Client: My target is the carrier domain of the nonribosomal peptide synthetase ivoA from Emericella nidulans.

Target sequence: NLISDPSDSMVAIWLKVLKLEPQSLRLDQSFIRNGGDSIMAMEARHQAHEAGINIDVRELLGSRALQEIGEMATKTSAVE

Starting minibinder: PSRATRLFWALMDVLSQVLDSGTVTEAQYEEIAKRLAAAGEMIEQLKKEDPVLAVQAVKARGVGRRALEAYRNQ

The predicted pose of the binder on its target:
Amino acid sequence: NLISDPSDSMVAIWLKVLKLEPQSLRLDQSFIRNGGDSIMAMEARHQAHEAGINIDVRELLGSRALQEIGEMATKTSAVE
Amino acid sequence: PSRATRLFWALMDVLSQVLDSGTVTEAQYEEIAKRLAAAGEMIEQLKKEDPVLAVQAVKARGVGRRALEAYRNQ
């Protein structure tokens, strides 16, 4: 996929914050199940915010899958 | 949400603001100090009702302590 996609931005943020190789990222699992914690959640929110994407840290410390969190965040942010 | 959970999220909110700005204001310092004074009780209550969140609260307390130290050293 050659076109920059906000969803690809979220994947890049997940990889960077969680310090994972692409093959290790489990988009069908929660942020915590991927090894995240409250410190990493604050950082993920910060990096997403720098890219114009609003994430609720409460979702990152909950049970929603990363794929769902990223889709919801880019959907609501892109409209603005 | 329980009182302990609400206190946790209040602490997370102010710490997120500090991360975004890269600095700690006097008002943020006072709020963090207030939240940290209650953090021990908050963490013990979270251990009973949401152990995963209790672990996160311990980490957030550490970040809060470092934010207070950063303010004092400015």
């Amino acid at each position: 996929n050659l076109i920059s996609d906000p969803s690809d931005s979220m994947v890049a943020i997940w990889l960077k914050v969680l310090k994972l190789e692409p093959q290790s990222l489990r988009l069908d699992q929660s942020f915590i199940r991927n090894g995240g914690d409250s410190i990493m959640a604050m950082e993920a929110r910060h990096q997403a915010h720098e890219a114009g994407i609003n994430i609720d840290v409460r979702e990152l410390l909950g049970s929603r899958a990363l794929q769902e969190i990223g889709e919801m965040a880019t959907k609501t942010s892109a409209v603005e | 949400p329980s009182r302990a959970t609400r206190l946790f999220w209040a602490l997370m909110d102010v710490l997120s603001q500090v991360l975004d700005s890269g600095t700690v204001t006097e008002a943020q310092y006072e709020e963090i100090a207030k939240r940290l004074a209650a953090a021990g009780e908050m963490i013990e209550q979270l251990k009973k009702e949401d152990p995963v969140l209790a672990v996160q609260a311990v980490k957030a307390r550490g970040v809060g302590r470092r934010a207070l130290e950063a303010y004092r050293n400015q």

How does this design sit?

Consultant: It presents its first and third helices. From helix 1, F8 and W9 rest against target L61, with W9 also covering V57 and R58. Binder M12 and L19 meet target M42, while D13 and D20 form salt bridges to target R58 and R45, respectively. From helix 3, Q56 hydrogen-bonds with target S38, K59 pairs with target D37, and V63 lies against target I39 and M42. All structures and effects on binding here come from computation, not experiment.

Client: What does the binder mutation K59R do?

Consultant: It scores below the start. K59 contacts target I39 as well as D37, and with arginine the binder cannot be placed reliably. Positive charge alone is apparently not enough.

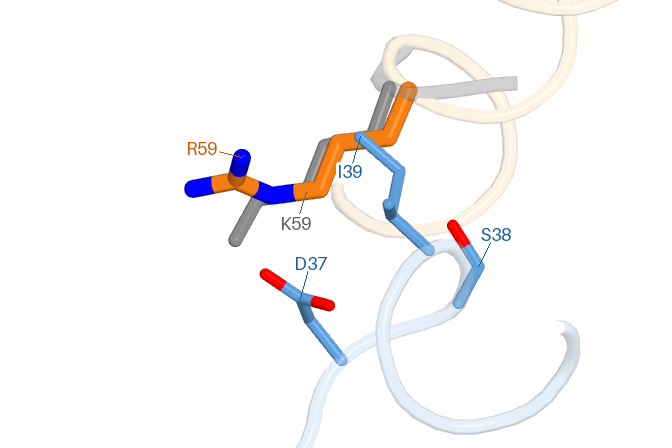
K59R near target D37, S38 and I39, with the old side chain gray, the new one orange and target residues blue. Dashes in these pictures mark polar contacts in a single prediction; some don't hold up in repeat predictions, and the text doesn't count them.

Client: And D20G?

Consultant: The predicted effect is negative. Glycine removes the carboxylate that engages target R45 and H46, and it may also loosen helix 1. The variant's position on the target is uncertain.

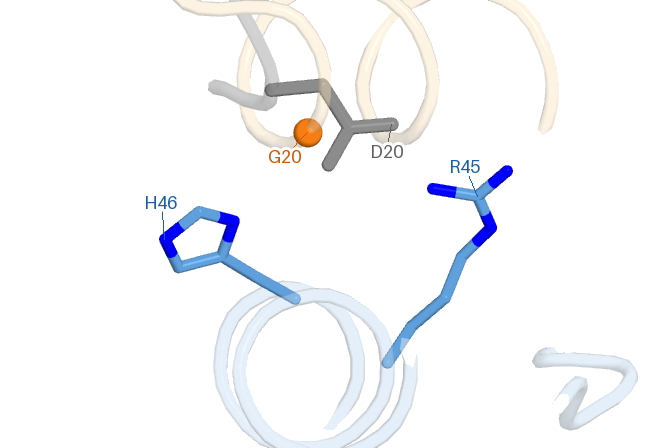
D20G beside target R45 and H46.

Client: What about S16Q, in helix 1?

Consultant: It is far superior by the score and becomes the working design. Serine only grazes target M42, R45 and V57. Glutamine lies along M42 and R45 and hydrogen-bonds to the M42 backbone, so its extra reach probably fills a gap. Binder L15 also gains contact with M42.

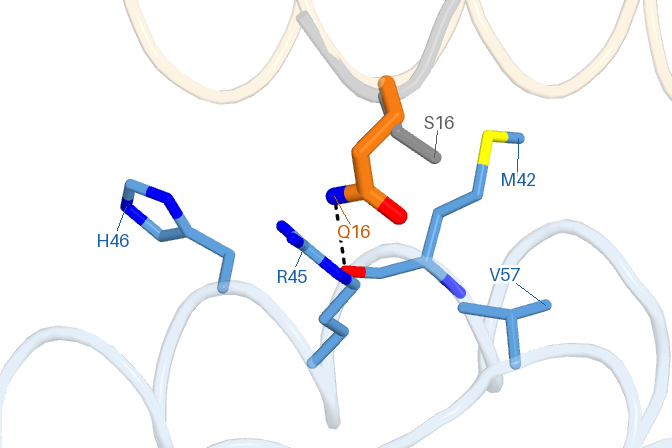
S16Q with target M42, R45, H46 and V57.

Client: How do L19H and E41P fare together?

Consultant: They score above the working design, and both are kept. H19 retains leucine's contacts with target M42 and H46 and adds a hydrogen bond to E43. Binder Q56 gains target I32, while L15 eases off M42. Position 41, in helix 2, makes no lasting target contact either way, but this step cannot apportion the credit.

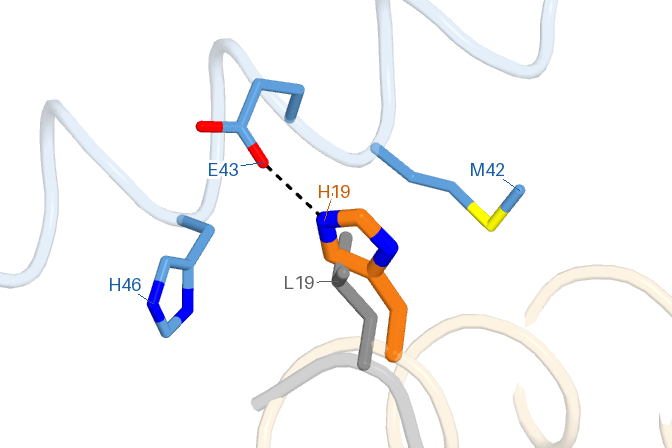
L19H with target M42, E43 and H46.

Client: What happens with Q56Y?

Consultant: It scores far below the working design. Q56 sits among target I32, D37, S38 and L61, bonding to S38 through both backbone and side chain. Tyrosine yields no dependable arrangement, perhaps because its ring cannot reproduce that fit.

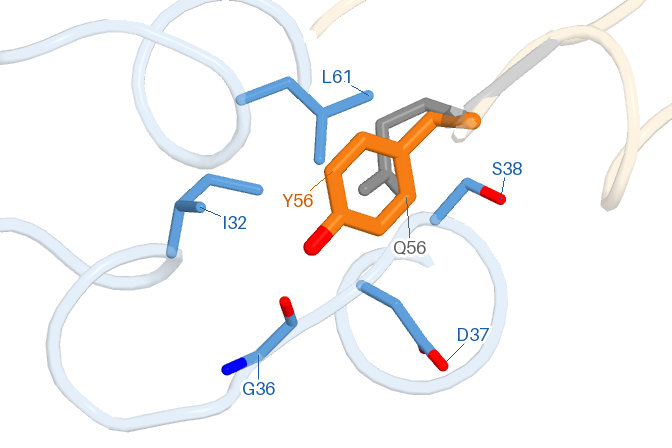
Q56Y, laid onto the earlier design's pose, with target I32, G36, D37, S38 and L61.

Client: And K59Y?

Consultant: The predicted effect is strongly negative. Tyrosine touches target D37 and I39 but forfeits the salt bridge to D37, which packing evidently does not replace.

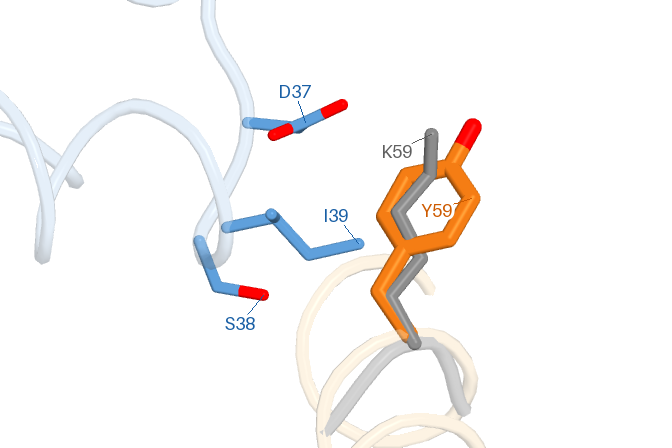
K59Y near target D37, S38 and I39.

Client: Suppose H19Y comes with Q56N.

Consultant: That pair is inferior by the score. Y19 keeps histidine's neighbors but loses the hydrogen bond to target E43. The shorter N56 preserves the bonds to target S38 but no longer reaches I32. Binder V52 and L53 pick up target I32 and L61, respectively. Either mutation could be responsible for the drop.

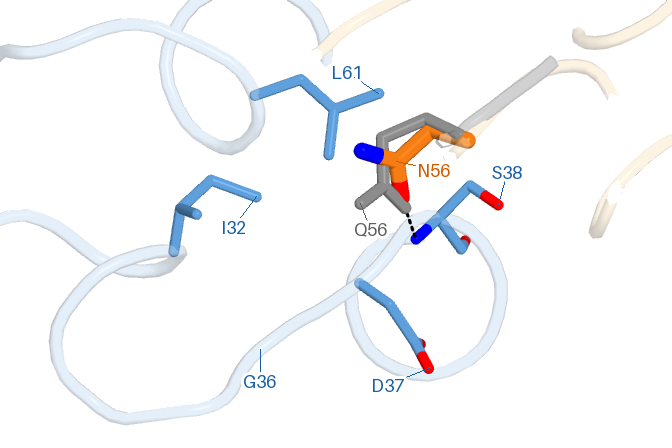
Q56N among target I32, G36, D37, S38 and L61.

Client: What does H19F do alone?

Consultant: It falls far below the working design by the score. Phenylalanine still meets target M42, E43 and H46 but cannot hydrogen-bond to E43. Binder Q16 also loses its bond to the M42 backbone, and packing lapses between V63 and target M42 and between Q56 and target S38. The cost may therefore be spread across the interface.

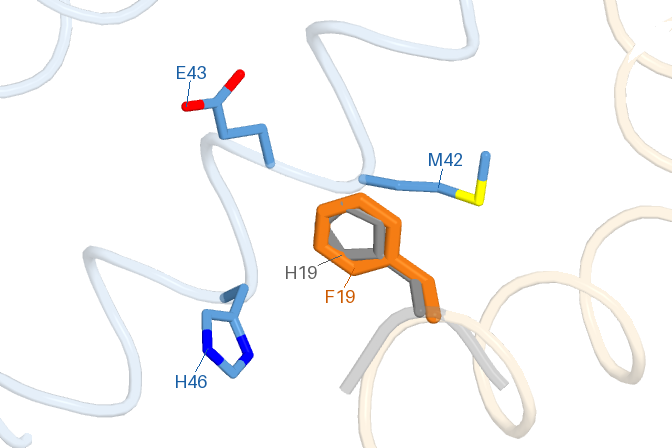
H19F with target M42, E43 and H46.

Client: How about K59A?

Consultant: It is far inferior by the score. Alanine cannot pair with target D37, and no clear binding mode emerges. Taken with arginine and tyrosine, this suggests that lysine's charge and shape both matter.

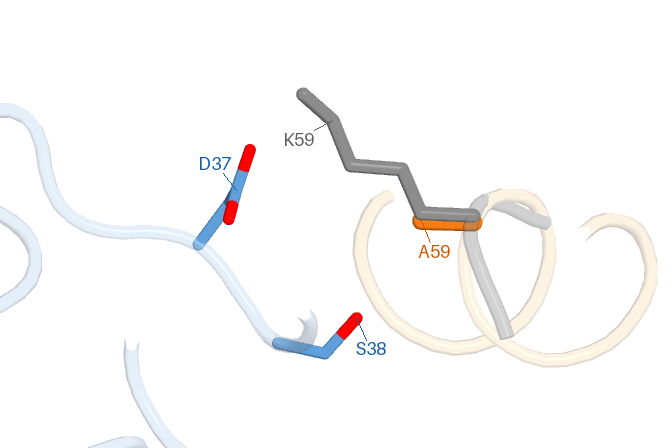
K59A beside target D37 and S38.

Client: And D13N with D20L?

Consultant: Together they have a large negative predicted effect and leave the binder's placement unresolved. D13 only skims target R58 in the working design, whereas D20 engages target R45 and H46. That makes D20L the likelier cause, though this step does not isolate it.

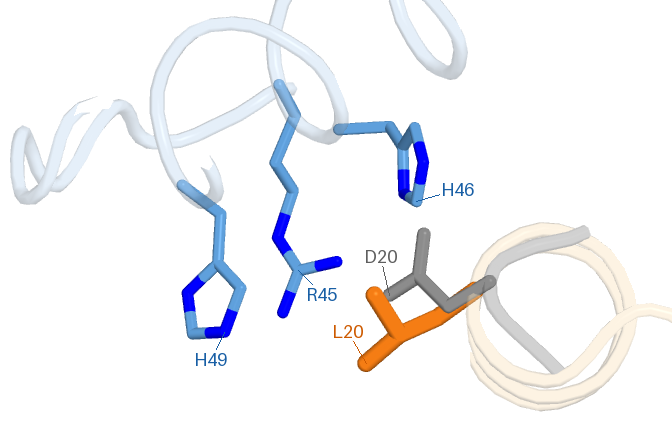
D20L near target R45, H46 and H49.

Client: What comes of L15V plus Q56I?

Consultant: The variant scores far below the working design, with no trustworthy model of the complex. L15 is only marginally in touch with target M42, while isoleucine removes the Q56 amide that bonds to target S38. Both new residues are beta-branched, which helices tend to disfavor.

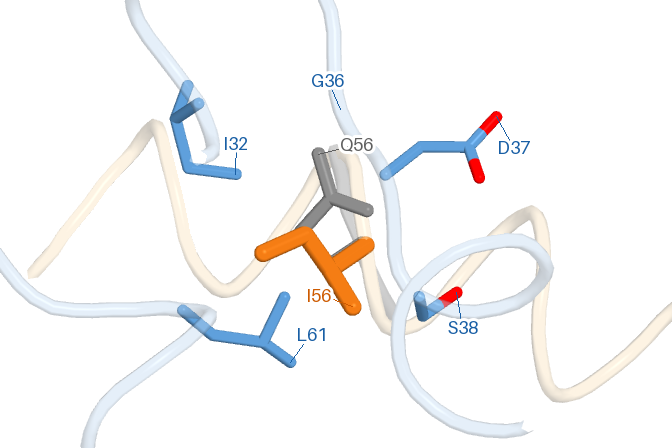
Q56I, laid onto the earlier design's pose, with target I32, G36, D37, S38 and L61.

Client: What about D13I?

Consultant: It scores about level, so D13 stays. The faint contact with target R58 disappears and seems to matter little. The salt bridge from D20 to target R45 and the packing of Q56 against target S38 also go, without evident cost.

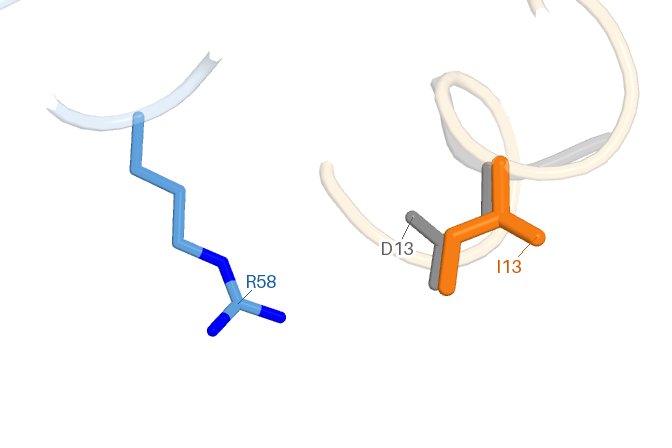
D13I beside target R58.

Client: And Q56L?

Consultant: By the score it is far inferior. Leucine keeps target I32, D37 and L61, and its backbone still bonds to S38, but the side-chain hydrogen bond is gone. Binder Q16 and D20 also lose theirs to target M42 and H46. Similar bulk without the amide appears insufficient.

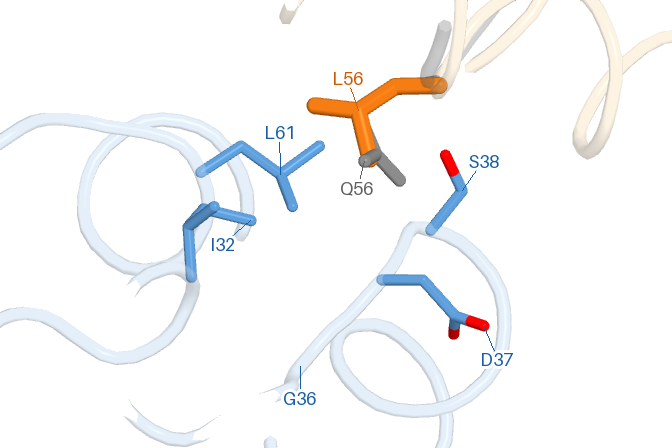
Q56L among target I32, G36, D37, S38 and L61.

Client: How does L15V do by itself?

Consultant: Its predicted effect is strongly negative. Either residue merely brushes target M42, and binder H19 loses contact with target H46. These contacts do not explain so large a drop.

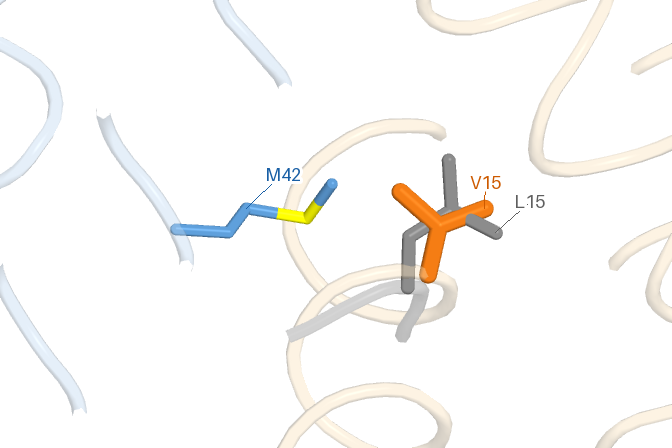
L15V beside target M42.

Client: What of Q56T?

Consultant: It scores far below the working design, and how it docks is unclear. Threonine is polar, but probably too short to reach target I32 and the S38 backbone as glutamine does.

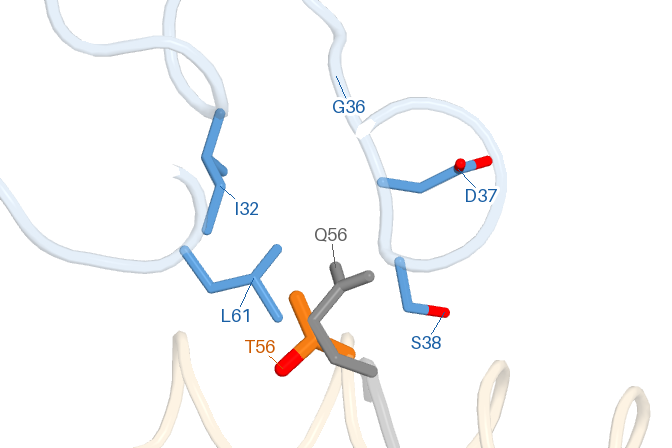
Q56T with target I32, G36, D37, S38 and L61.

Client: And V63Y, in helix 3?

Consultant: The predicted effect is positive, and Y63 joins the working design. Like valine, it lies against target I39 and M42, and its ring plausibly covers that hydrophobic patch more fully. Binder L15 regains M42, while H19 and Q56 give up packing against target H46 and S38, respectively.

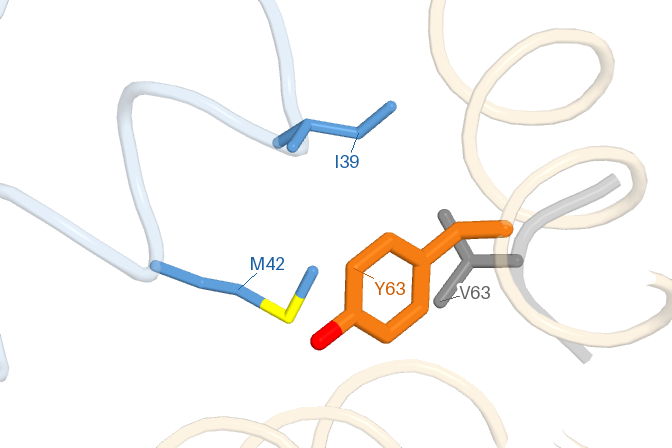
V63Y with target I39 and M42.

Client: What if W9F is combined with H19F?

Consultant: The score is essentially unchanged, and neither is kept. F9 covers target V57, R58 and L61 as tryptophan does. F19 trades the hydrogen bond to target E43 for contact with H46. Binder V52 gains target I32, and D20 loses its salt bridge.

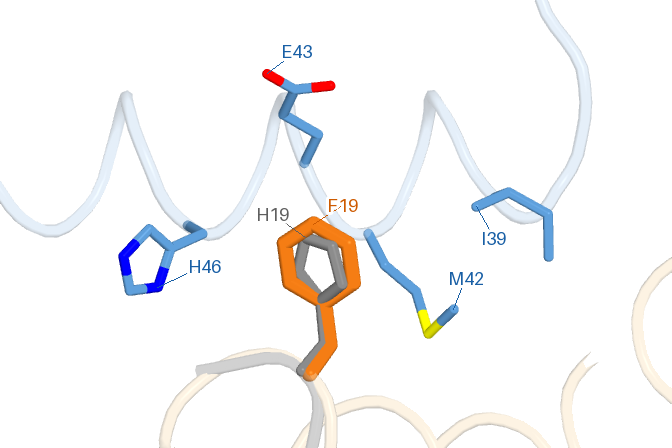
H19F near target I39, M42, E43 and H46.

Client: And H19F alone, on this working design?

Consultant: It scores about the same, so H19 remains. Phenylalanine again loses the bond to target E43 and touches H46. Unlike in the V63 background, the other contacts hold, suggesting that Y63 makes position 19 more tolerant.

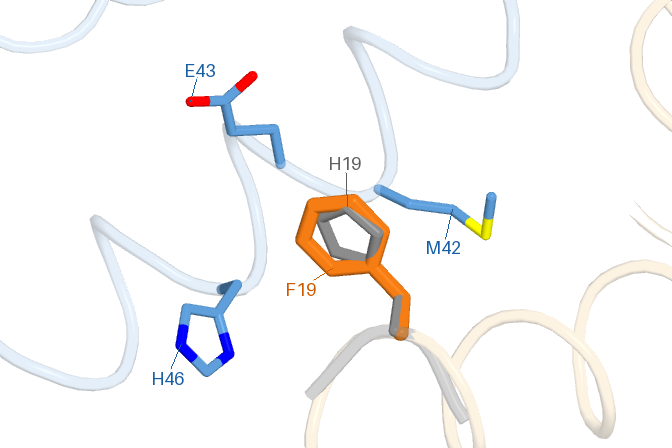
H19F beside target M42, E43 and H46.

Client: What does F8I do?

Consultant: It is inferior by the score. Isoleucine loses phenylalanine's contact with target L61. Binder M12 shifts from target S38 and M42 to L61, and W9 loses target V57, so the ring may help keep its neighbors in place.

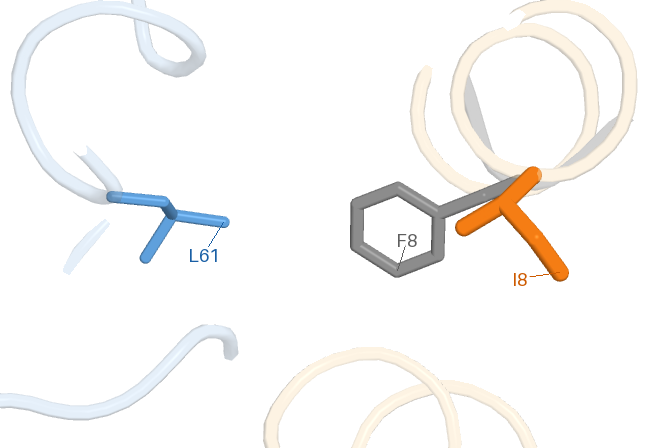
F8I beside target L61.

Client: Which design ranks highest overall?

Consultant: The one carrying S16Q, L19H, E41P and V63Y. It scores far above the start, and its interface is predicted with confidence.

Its sequence: PSRATRLFWALMDVLQQVHDSGTVTEAQYEEIAKRLAAAGPMIEQLKKEDPVLAVQAVKARGYGRRALEAYRNQ

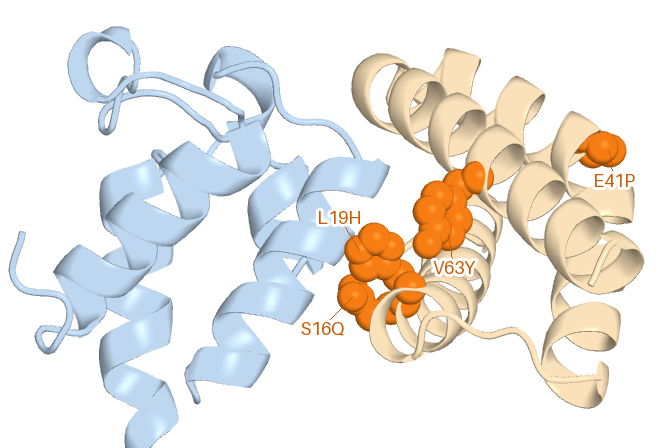
The final complex, with the target pale blue, the binder pale orange and side chains that differ from the start as orange spheres.

Client: So what does this target want from a binder?

Consultant: The predictions favor hydrophobic cover over target I39, M42 and L61, bordered by well-fitted polar side chains. On helix 3, that means glutamine at 56 for target S38, lysine at 59 for target D37, and tyrosine over valine at 63.

On helix 1, they favor phenylalanine at 8, leucine at 15, glutamine at 16 to reach the target's M42 backbone, and aspartate at 20 facing target R45 and H46. M12 adds packing, though its role is untested. Histidine at 19 suits target E43. With Y63 present, phenylalanine is tolerated at 19, alone or with W9F. Position 13 accepts isoleucine, and the separate effect of P41 is unknown.

They argue against replacing Q56, K59 or D20, even with a swap as mild as K59R, and against the beta-branched substitutions F8I and L15V.